Client: The target is a Roadblock/LC7 domain-containing protein from Aquificaceae, possibly just one domain of it: MDMISYRLKEQELEEITKRLQEYKNSLLLDLVVLMDDGGRLVSFAPYVDSYKPIAQRVALVGAAVVGAVDQLEHVISSKKSMFFSGQEKNMYVHMLSHKFMLASVFNHKVPLGSVKLFKEKLSRELTTLLENALARGESRVVRFEDLAL

My starting binder is a 70-residue minibinder: DDEENIELLGKLFELVLEIQENKTDSLKEEFKRIARKVYIDAKKENTEISKIILAILEVLFKFYVSVVDN

The two are predicted to dock like this:
Amino acid sequence: MDMISYRLKEQELEEITKRLQEYKNSLLLDLVVLMDDGGRLVSFAPYVDSYKPIAQRVALVGAAVVGAVDQLEHVISSKKSMFFSGQEKNMYVHMLSHKFMLASVFNHKVPLGSVKLFKEKLSRELTTLLENALARGESRVVRFEDLAL
Amino acid sequence: DDEENIELLGKLFELVLEIQENKTDSLKEEFKRIARKVYIDAKKENTEISKIILAILEVLFKFYVSVVDN
Repeated sequence: MDMISYRLKEQELEEITKRLQEYKNSLLLDLVVLMDDGGRLVSFAPYVDSYKPIAQRVALVGAAVVGAVDQLEHVISSKKSMFFSGQEKNMYVHMLSHKFMLASVFNHKVPLGSVKLFKEKLSRELTTLLENALARGESRVVRFEDLAL
Repeated sequence: DDEENIELLGKLFELVLEIQENKTDSLKEEFKRIARKVYIDAKKENTEISKIILAILEVLFKFYVSVVDN
């Protein structure tokens, strides 16, 4: 499997976090999580320590679900977005690029159509920042066979 | 079997989050041992469920590598 070892500059992380917070507040979302395809947490909103454990779990689970859904490509022609309707809250997960995903958690009063609309601007803004970080990154191949040894 | 492998994926999920907090050699060795078992067993099973298990394991392994390499 291919991995890109990348690192965000402090200013890039601050800008990403600011934009996540603005997006969250504009729709009164409960939680917004930005993660990569290995489930690594990039940033989240609200950006406070008490939310970090939940954000980390959302990042890992969200990436894993996207990976699992790729096994269903022949059954559904996924654009790599998923909607989870819960008892009290919903979650919408979508790709920003080939390496990054955004998860939005919100109560039932927030219409999914509003989330889909507002996430477009955020996605364009974040994609540029994230692509720049990937361009500075180092590509490597990682194999399960290395674990077997 | 696939049911056992699904249970083991749950353990790997919790392990990798724990390794992120405490990168001990003991936790790393346990992750690798369980991940190897799941990989070998799921490859041998070669079912539609085992393919999903392998896809999830790939994400967990990417997460593990990203944590231990930094």

What is the site like?

Consultant: It spans a helical face of the target, from Gln56 to Leu72, the Asp37 to Arg40 loop, and both chain ends, including Met1, Met3 and Phe144. The binder meets it mainly through helix 3. Every structure and binding effect here is a prediction, with no binder made or tested. We compare each design with the template, the best so far.

Client: Binder Gln20 hydrogen-bonds to target Gln56. Evaluate p.Gln20Asn: better binder, worse, or equivalent?

Consultant: A better predicted binder, and the new template. The shorter Asn only grazes target Gln56, so that hydrogen bond seems dispensable, though the contacts don't explain the gain.

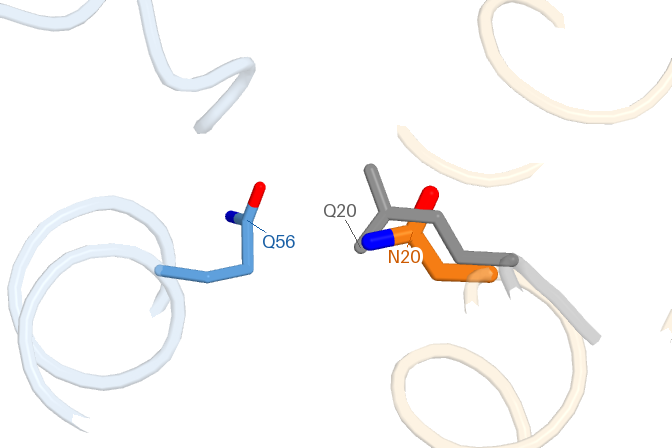
The p.Gln20Asn swap beside target Gln56, with the old side chain gray, the new one orange and target residues blue. Here and below, any dashes link polar atoms that lie close in one sampled model; the text goes by what most predictions agree on, which may be fewer bonds.

Client: Binder Glu48 has no lasting contact, Ile52 rests on target Gln71, and Ile56 on target Ala68. Where do p.Glu48Leu, p.Ile52Leu and p.Ile56Ala together stand?

Consultant: Level with the template in the predictions, so it stays. Leu48 reaches target Leu72 and Leu52 covers Ala68 and Gln71, while Ala56 only skims Ala64. Nonpolar contact gained may offset contact lost.

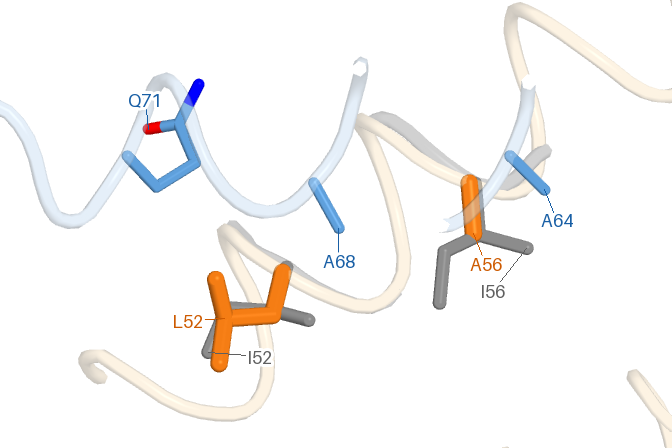
The p.Ile52Leu and p.Ile56Ala swaps with target Ala64, Ala68 and Gln71.

Client: Binder Ala55 lies against target Gln71. Is p.Ala55Gly a help, a hindrance, or neither?

Consultant: Neither, by prediction, and it isn't kept. Gly55 brushes target Gly67, Ala68 and Gln71, and binder Ile52 picks up target Ala68. The methyl group apparently contributes little.

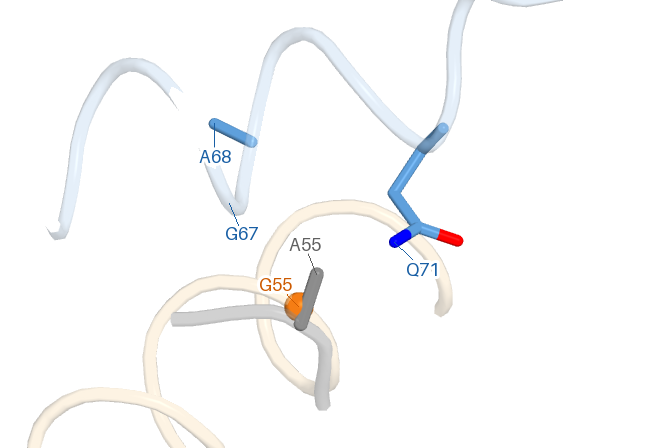
The p.Ala55Gly swap with target Gly67, Ala68 and Gln71.

Client: Binder Phe63 sits against target Gly38, Gly39, Arg40, Gln56 and Leu60, and Val65 against target Met3 and Val142. Will the target be bound less tightly after p.Phe63Gln and p.Val65Ala?

Consultant: Yes, far less tightly, the prediction says, and no reliable binding arrangement emerges. Both swaps remove nonpolar surface, so either could be responsible.

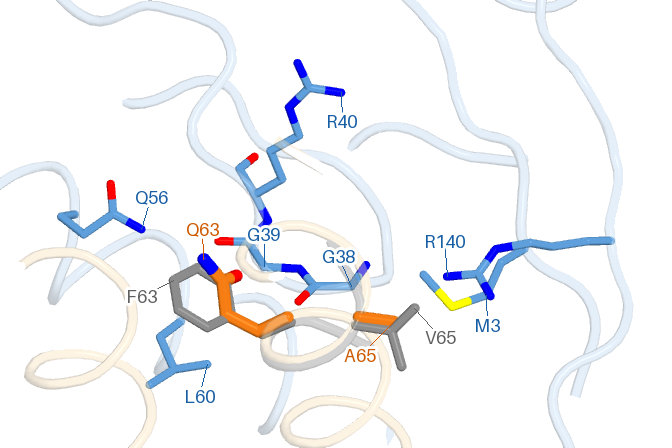
The p.Phe63Gln and p.Val65Ala swaps with target Met3, Gly38, Gly39, Arg40, Gln56, Leu60 and Arg140.

Client: Binder Glu48 still lacks a steady partner, and Ile52 touches target Gln71. Does binding survive p.Glu48Leu and p.Ile52Leu intact?

Consultant: Yes, and it is predicted to improve, making this the template. Leu52 adds target Ala68, perhaps because its different branching fits that helix better. Leu48 makes no consistent contact, but the pair shares the credit. Shrinking binder Ile56 apparently cancelled their benefit earlier.

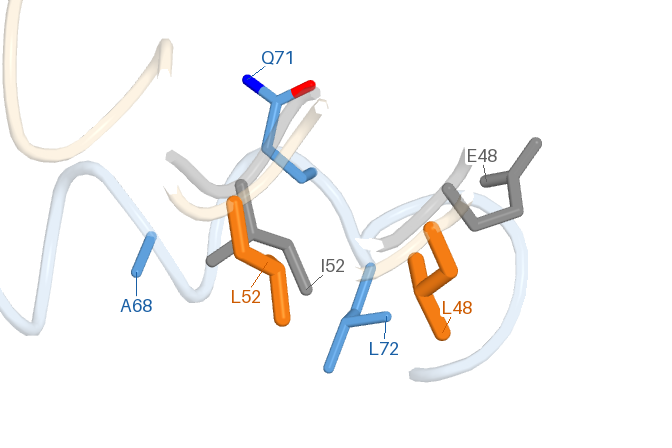
The p.Ile52Leu and p.Glu48Leu swaps with target Ala68, Gln71 and Leu72.

Client: Binder Leu17 contacts target Arg57 and Leu60. Binder Arg36 touches target Ala148 and Leu149, hydrogen-bonding to the former's backbone. Binder Val59 meets target Gly38, Ala63 and Ala64. Binder Lys62 lies along target Met1, Met3 and Gly38, salt-bridging Asp37 near the like-charged Lys99. Evaluate p.Leu17Tyr, p.Arg36Tyr, p.Val59Leu and p.Lys62Trp together.

Consultant: A far worse predicted binder, with no dependable placement. Added bulk may crowd the interface, and Trp cannot form the salt bridge, but no single swap can be blamed.

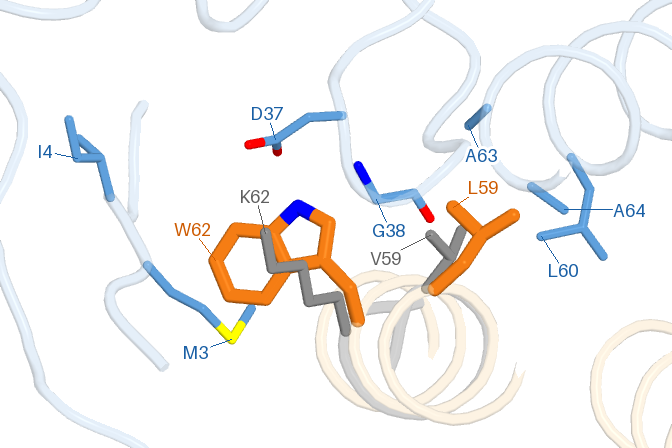
The p.Lys62Trp and p.Val59Leu swaps, laid onto the template's pose, with target Met3, Asp37, Gly38, Leu60, Ala63 and Ala64.

Client: Binder Asn20 grazes target Gln56, and binder Leu60 meets the target's own Leu60. Where do p.Asn20Glu and p.Leu60Pro leave us?

Consultant: Far behind the template, as modelled. Glu20 gains a salt bridge to target Arg40, but Pro60 loses the leucine contact, and binder Phe13 shifts from target Arg57 and Val61 to Ala64. Proline lacks the backbone hydrogen a helix needs, making it the likelier culprit.

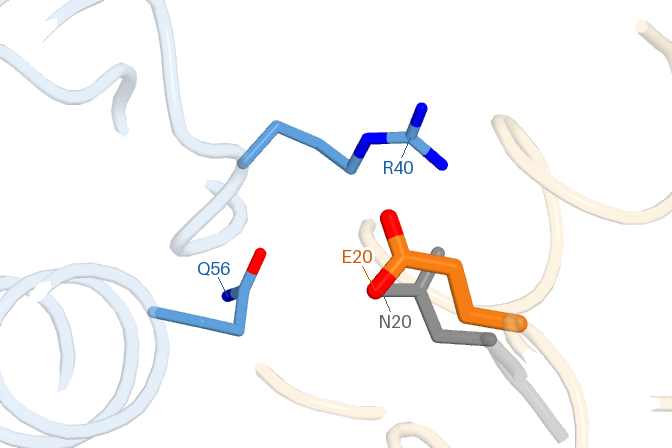
The p.Asn20Glu swap with target Arg40 and Gln56.

Client: Binder Phe63 spans the target's Gly38 to Arg40 stretch, Gln56 and Leu60. What is your verdict on p.Phe63Ser alone?

Consultant: A major predicted hindrance. Ser63 hydrogen-bonds to the backbone of target Gly38 but gives up the ring's packing. Glycines leave backbone exposed for a flat ring to lie on, and one hydrogen bond seems a poor substitute.

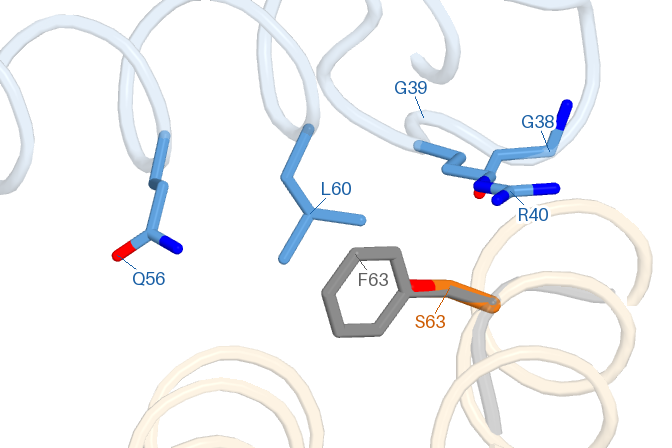
The p.Phe63Ser swap with target Gly38, Gly39, Arg40, Gln56 and Leu60.

Client: Binder Phe63 holds that same patch, and Asp69 salt-bridges target Arg140. Will binding be looser after p.Phe63Leu and p.Asp69Tyr?

Consultant: Yes, much looser in the predictions, which find no convincing fit. Leu is nonpolar but may not replace a flat ring, although the loss of Asp69's charge could also matter.

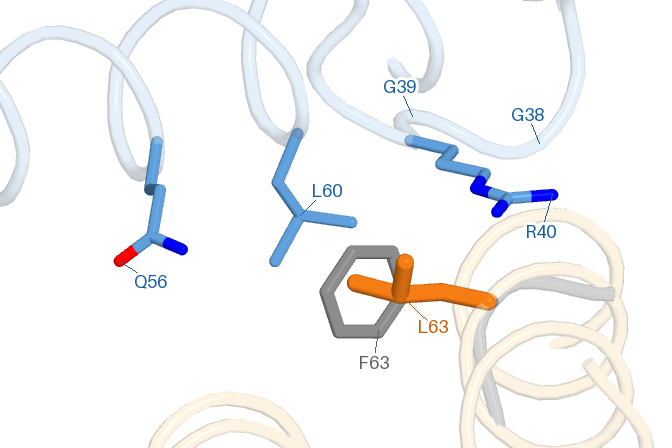
The p.Phe63Leu swap with target Gly38, Gly39, Arg40, Gln56 and Leu60.

Client: Binder Phe13 covers target Arg57, Leu60 and Val61, Leu52 touches target Ala68 and Gln71, and Glu58 touches target Met1. Does binding survive p.Phe13Gly, p.Leu52Phe and p.Glu58Pro?

Consultant: No, it is predicted to weaken sharply, leaving the binder's position uncertain. Glycine and proline can both destabilize helices, and Phe52 may be too bulky. Their effects can't be separated.

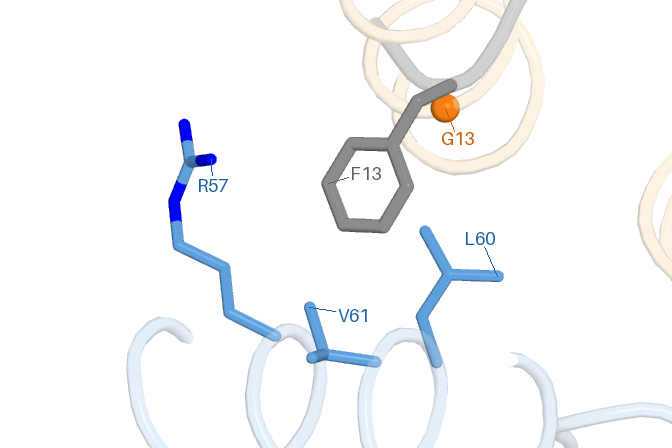
The p.Phe13Gly swap with target Arg57, Leu60 and Val61.

Client: Binder Glu58 leans on target Met1. Evaluate p.Glu58Val.

Consultant: Equivalent in predicted binding, so the template stands. Val58 keeps target Met1 and adds Phe144. The acid seems unnecessary, yet the extra nonpolar contact brings no clear benefit.

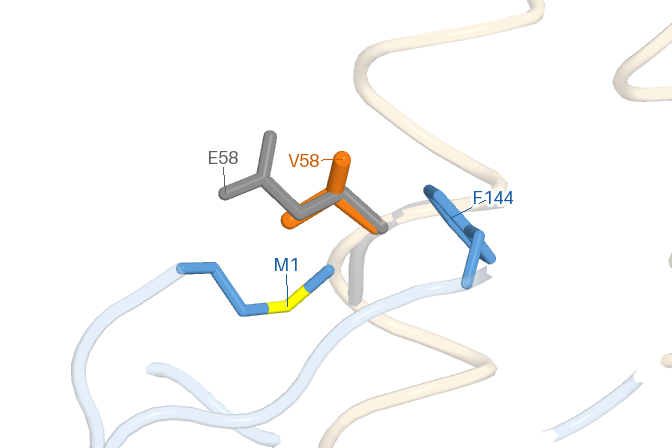
The p.Glu58Val swap with target Met1 and Phe144.

Client: Binder Phe13 and Phe63 both touch target Leu60, among other residues, Ile56 touches target Ala68, and Val59 target Gly38, Ala63 and Ala64. Where does a design with p.Phe13Met, p.Ile56Phe, p.Val59Asp and p.Phe63Lys stand?

Consultant: Far behind, computationally, with no trustworthy complex. Burying charges against glycines and alanines is probably costly, and losing the Phe63 ring might suffice by itself.

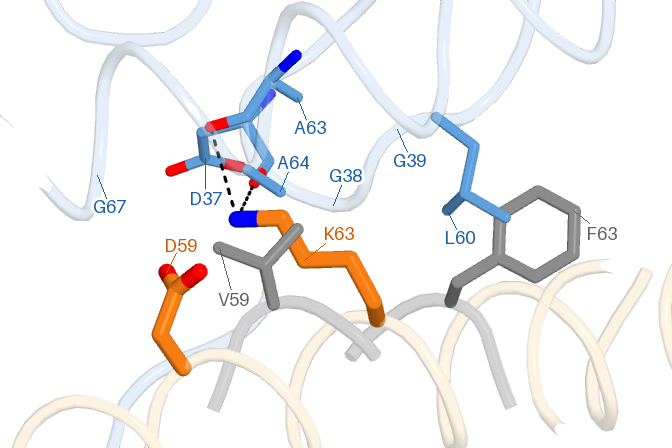
The p.Phe63Lys and p.Val59Asp swaps with target Asp37, Gly38, Gly39, Leu60, Ala63 and Ala64.

Client: Binder Leu57 rests on target Phe144, and Phe63 on the target's glycine loop, Gln56 and Leu60. Do p.Leu57Glu and p.Phe63Leu help or hinder?

Consultant: They are predicted to hinder greatly, and the binder finds no clear seat. Glu is a poor partner for an aromatic face, but this design also lacks Phe63, so position 57's share is unknown.

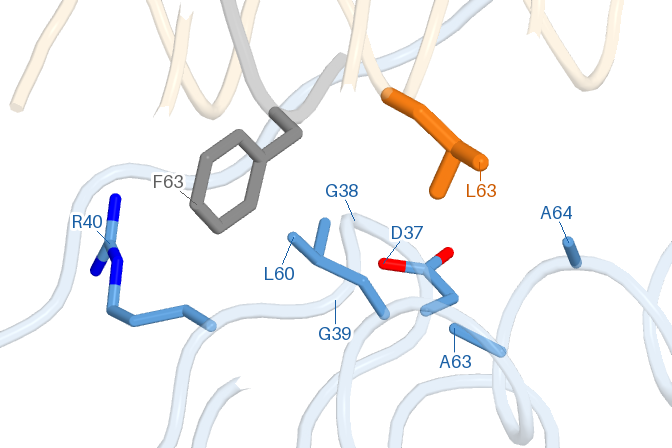
The p.Phe63Leu swap with target Asp37, Gly38, Gly39, Arg40, Leu60, Ala63 and Ala64.

Client: Binder Ala55 now just brushes target Gly67, Ala68 and Gln71. Binder Phe61 contacts target Met1, Val142, Arg143, Phe144 and Leu147. Will the grip loosen after p.Ala55Gly and p.Phe61Val?

Consultant: No, it is expected to tighten, and this becomes the template. Gly55 keeps the same light contacts, and Val61 retains target Met1, Phe144 and Leu147. Binder Leu52 gains target Leu72, and Ile56 gains target Ala64, so smaller side chains may let helix 3 settle closer. Gly55 alone was neutral, which hints at Val61, but that was on an earlier template.

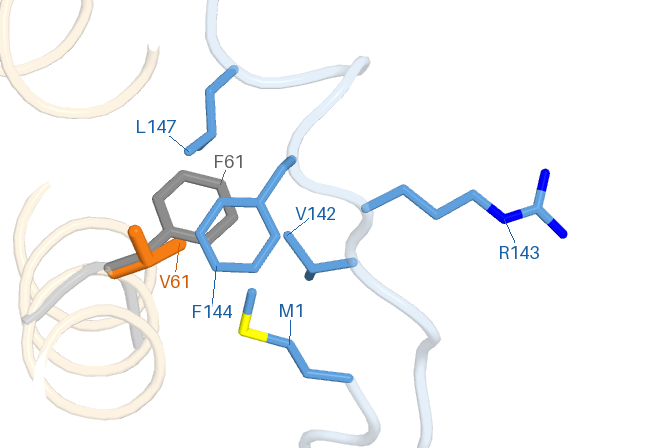
The p.Phe61Val swap with target Met1, Val142, Arg143, Phe144 and Leu147.

Client: Binder Phe13 lies on target Arg57, Leu60 and Val61, Glu58 on target Met1, and Val67 has no regular contact. Does binding come through p.Phe13Val, p.Glu58Val and p.Val67Ala intact?

Consultant: Yes, with a predicted improvement, and all three enter the template. Val13 touches the same residues only lightly, Val58 adds target Phe144, and Ala67 stays uninvolved. Position 13 apparently needs no ring, but the source of the gain is unclear, since Val58 alone was neutral earlier.

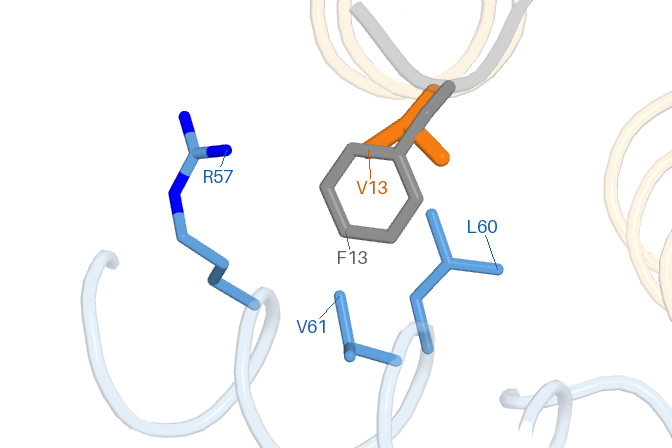
The p.Phe13Val swap with target Arg57, Leu60 and Val61.

Client: Binder Val16 skims target Leu60, Lys28 and Ser50 have no steady contacts, and Ile56 meets target Ala64 and Ala68. Evaluate p.Val16Gly, p.Lys28Ile, p.Ser50Ala and p.Ile56Ala.

Consultant: A better binder by prediction, and the new template. Ala56 keeps target Ala64, and the other three make no lasting contact. Binder Leu17 gains target Gln56, and Leu48 gains target Leu72, suggesting a small repositioning. Ala56 didn't help earlier, so its value may depend on the accompanying swaps.

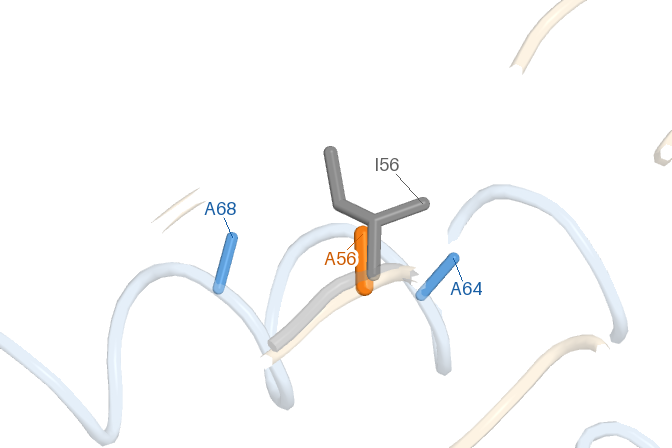
The p.Ile56Ala swap with target Ala64 and Ala68.

Client: Binder Arg36 now hydrogen-bonds to the backbone of target Leu147 and touches Leu149. Where does p.Arg36Ile stand?

Consultant: Level in predicted binding, and not adopted. Ile36 lies against target Leu147 and Ala148, so nonpolar contact may make up for the lost hydrogen bond.

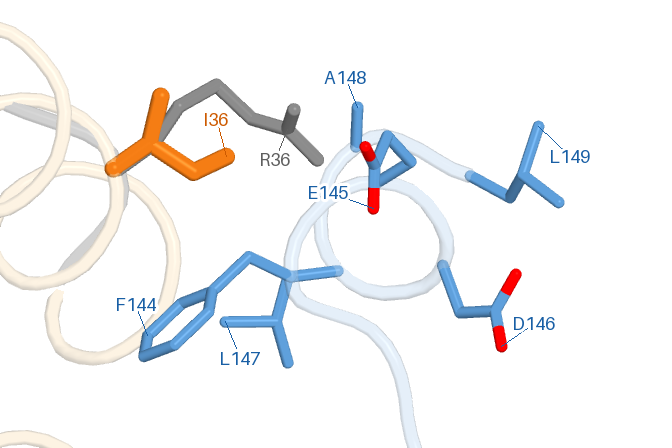
The p.Arg36Ile swap with target residues Phe144 through Leu149.

Client: Binder Lys32 grazes target Ala148 and Leu149. What is your verdict on p.Lys32Arg?

Consultant: Neither help nor hindrance is predicted, so the template stays. Arg32 reaches target Leu147 with the charge unchanged, probably too peripheral a difference to matter.

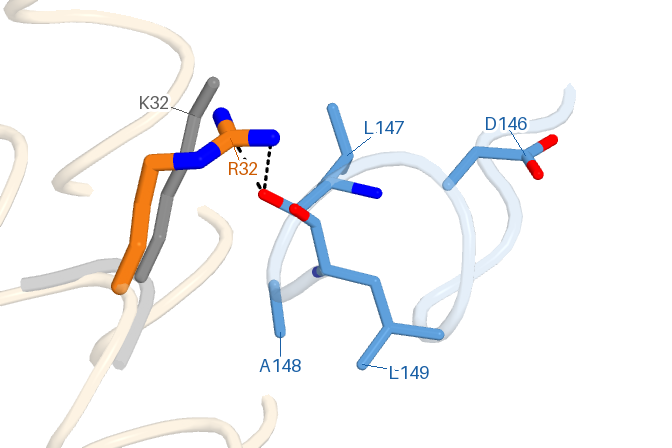
The p.Lys32Arg swap with target Asp146, Leu147, Ala148 and Leu149.

Client: Which design is best overall?

Consultant: The current template, which has a confidently modelled interface and is predicted to bind far better than the start: DDEENIELLGKLVELGLEINENKTDSLIEEFKRIARKVYIDAKKENTLIAKLILGALVVLVKFYVSAVDN

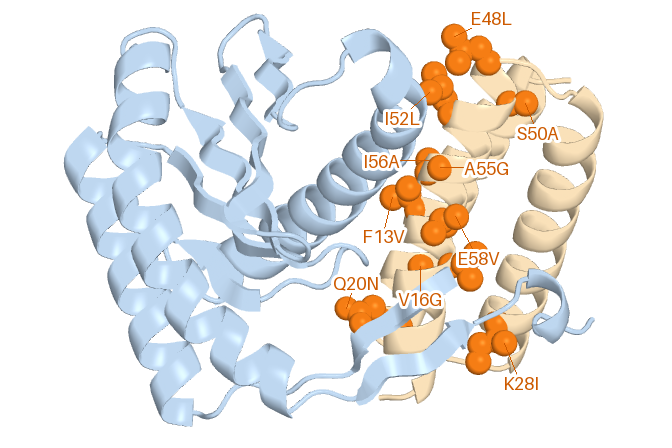
The whole final complex, with the target pale blue, the binder pale orange and side chains that differ from the start as orange spheres.

Client: So what does this target want from a binder?

Consultant: The predictions favor an intact helix 3 with Phe63 lying across the target's glycine loop and Leu60. That position has the clearest evidence, since every design replacing it fares far worse.

They also favor compact nonpolar side chains. Binder Leu48, Leu52, Ala56, Val59 and Leu60 follow the target's helical face, joined by Val13 and Leu17. Binder Leu57, Val58 and Val61 surround target Phe144, and Val65 meets target Met3 and Val142. The best design keeps salt bridges from binder Glu14, Lys62 and Asp69 to target Arg57, Asp37 and Arg140 respectively, though none is varied alone.

The predictions argue against prolines in helix 3, charges at its nonpolar positions and added bulk near the target's glycines and alanines, although that evidence comes from combined swaps. Extra contacts with the target's tail bring no clear predicted gain.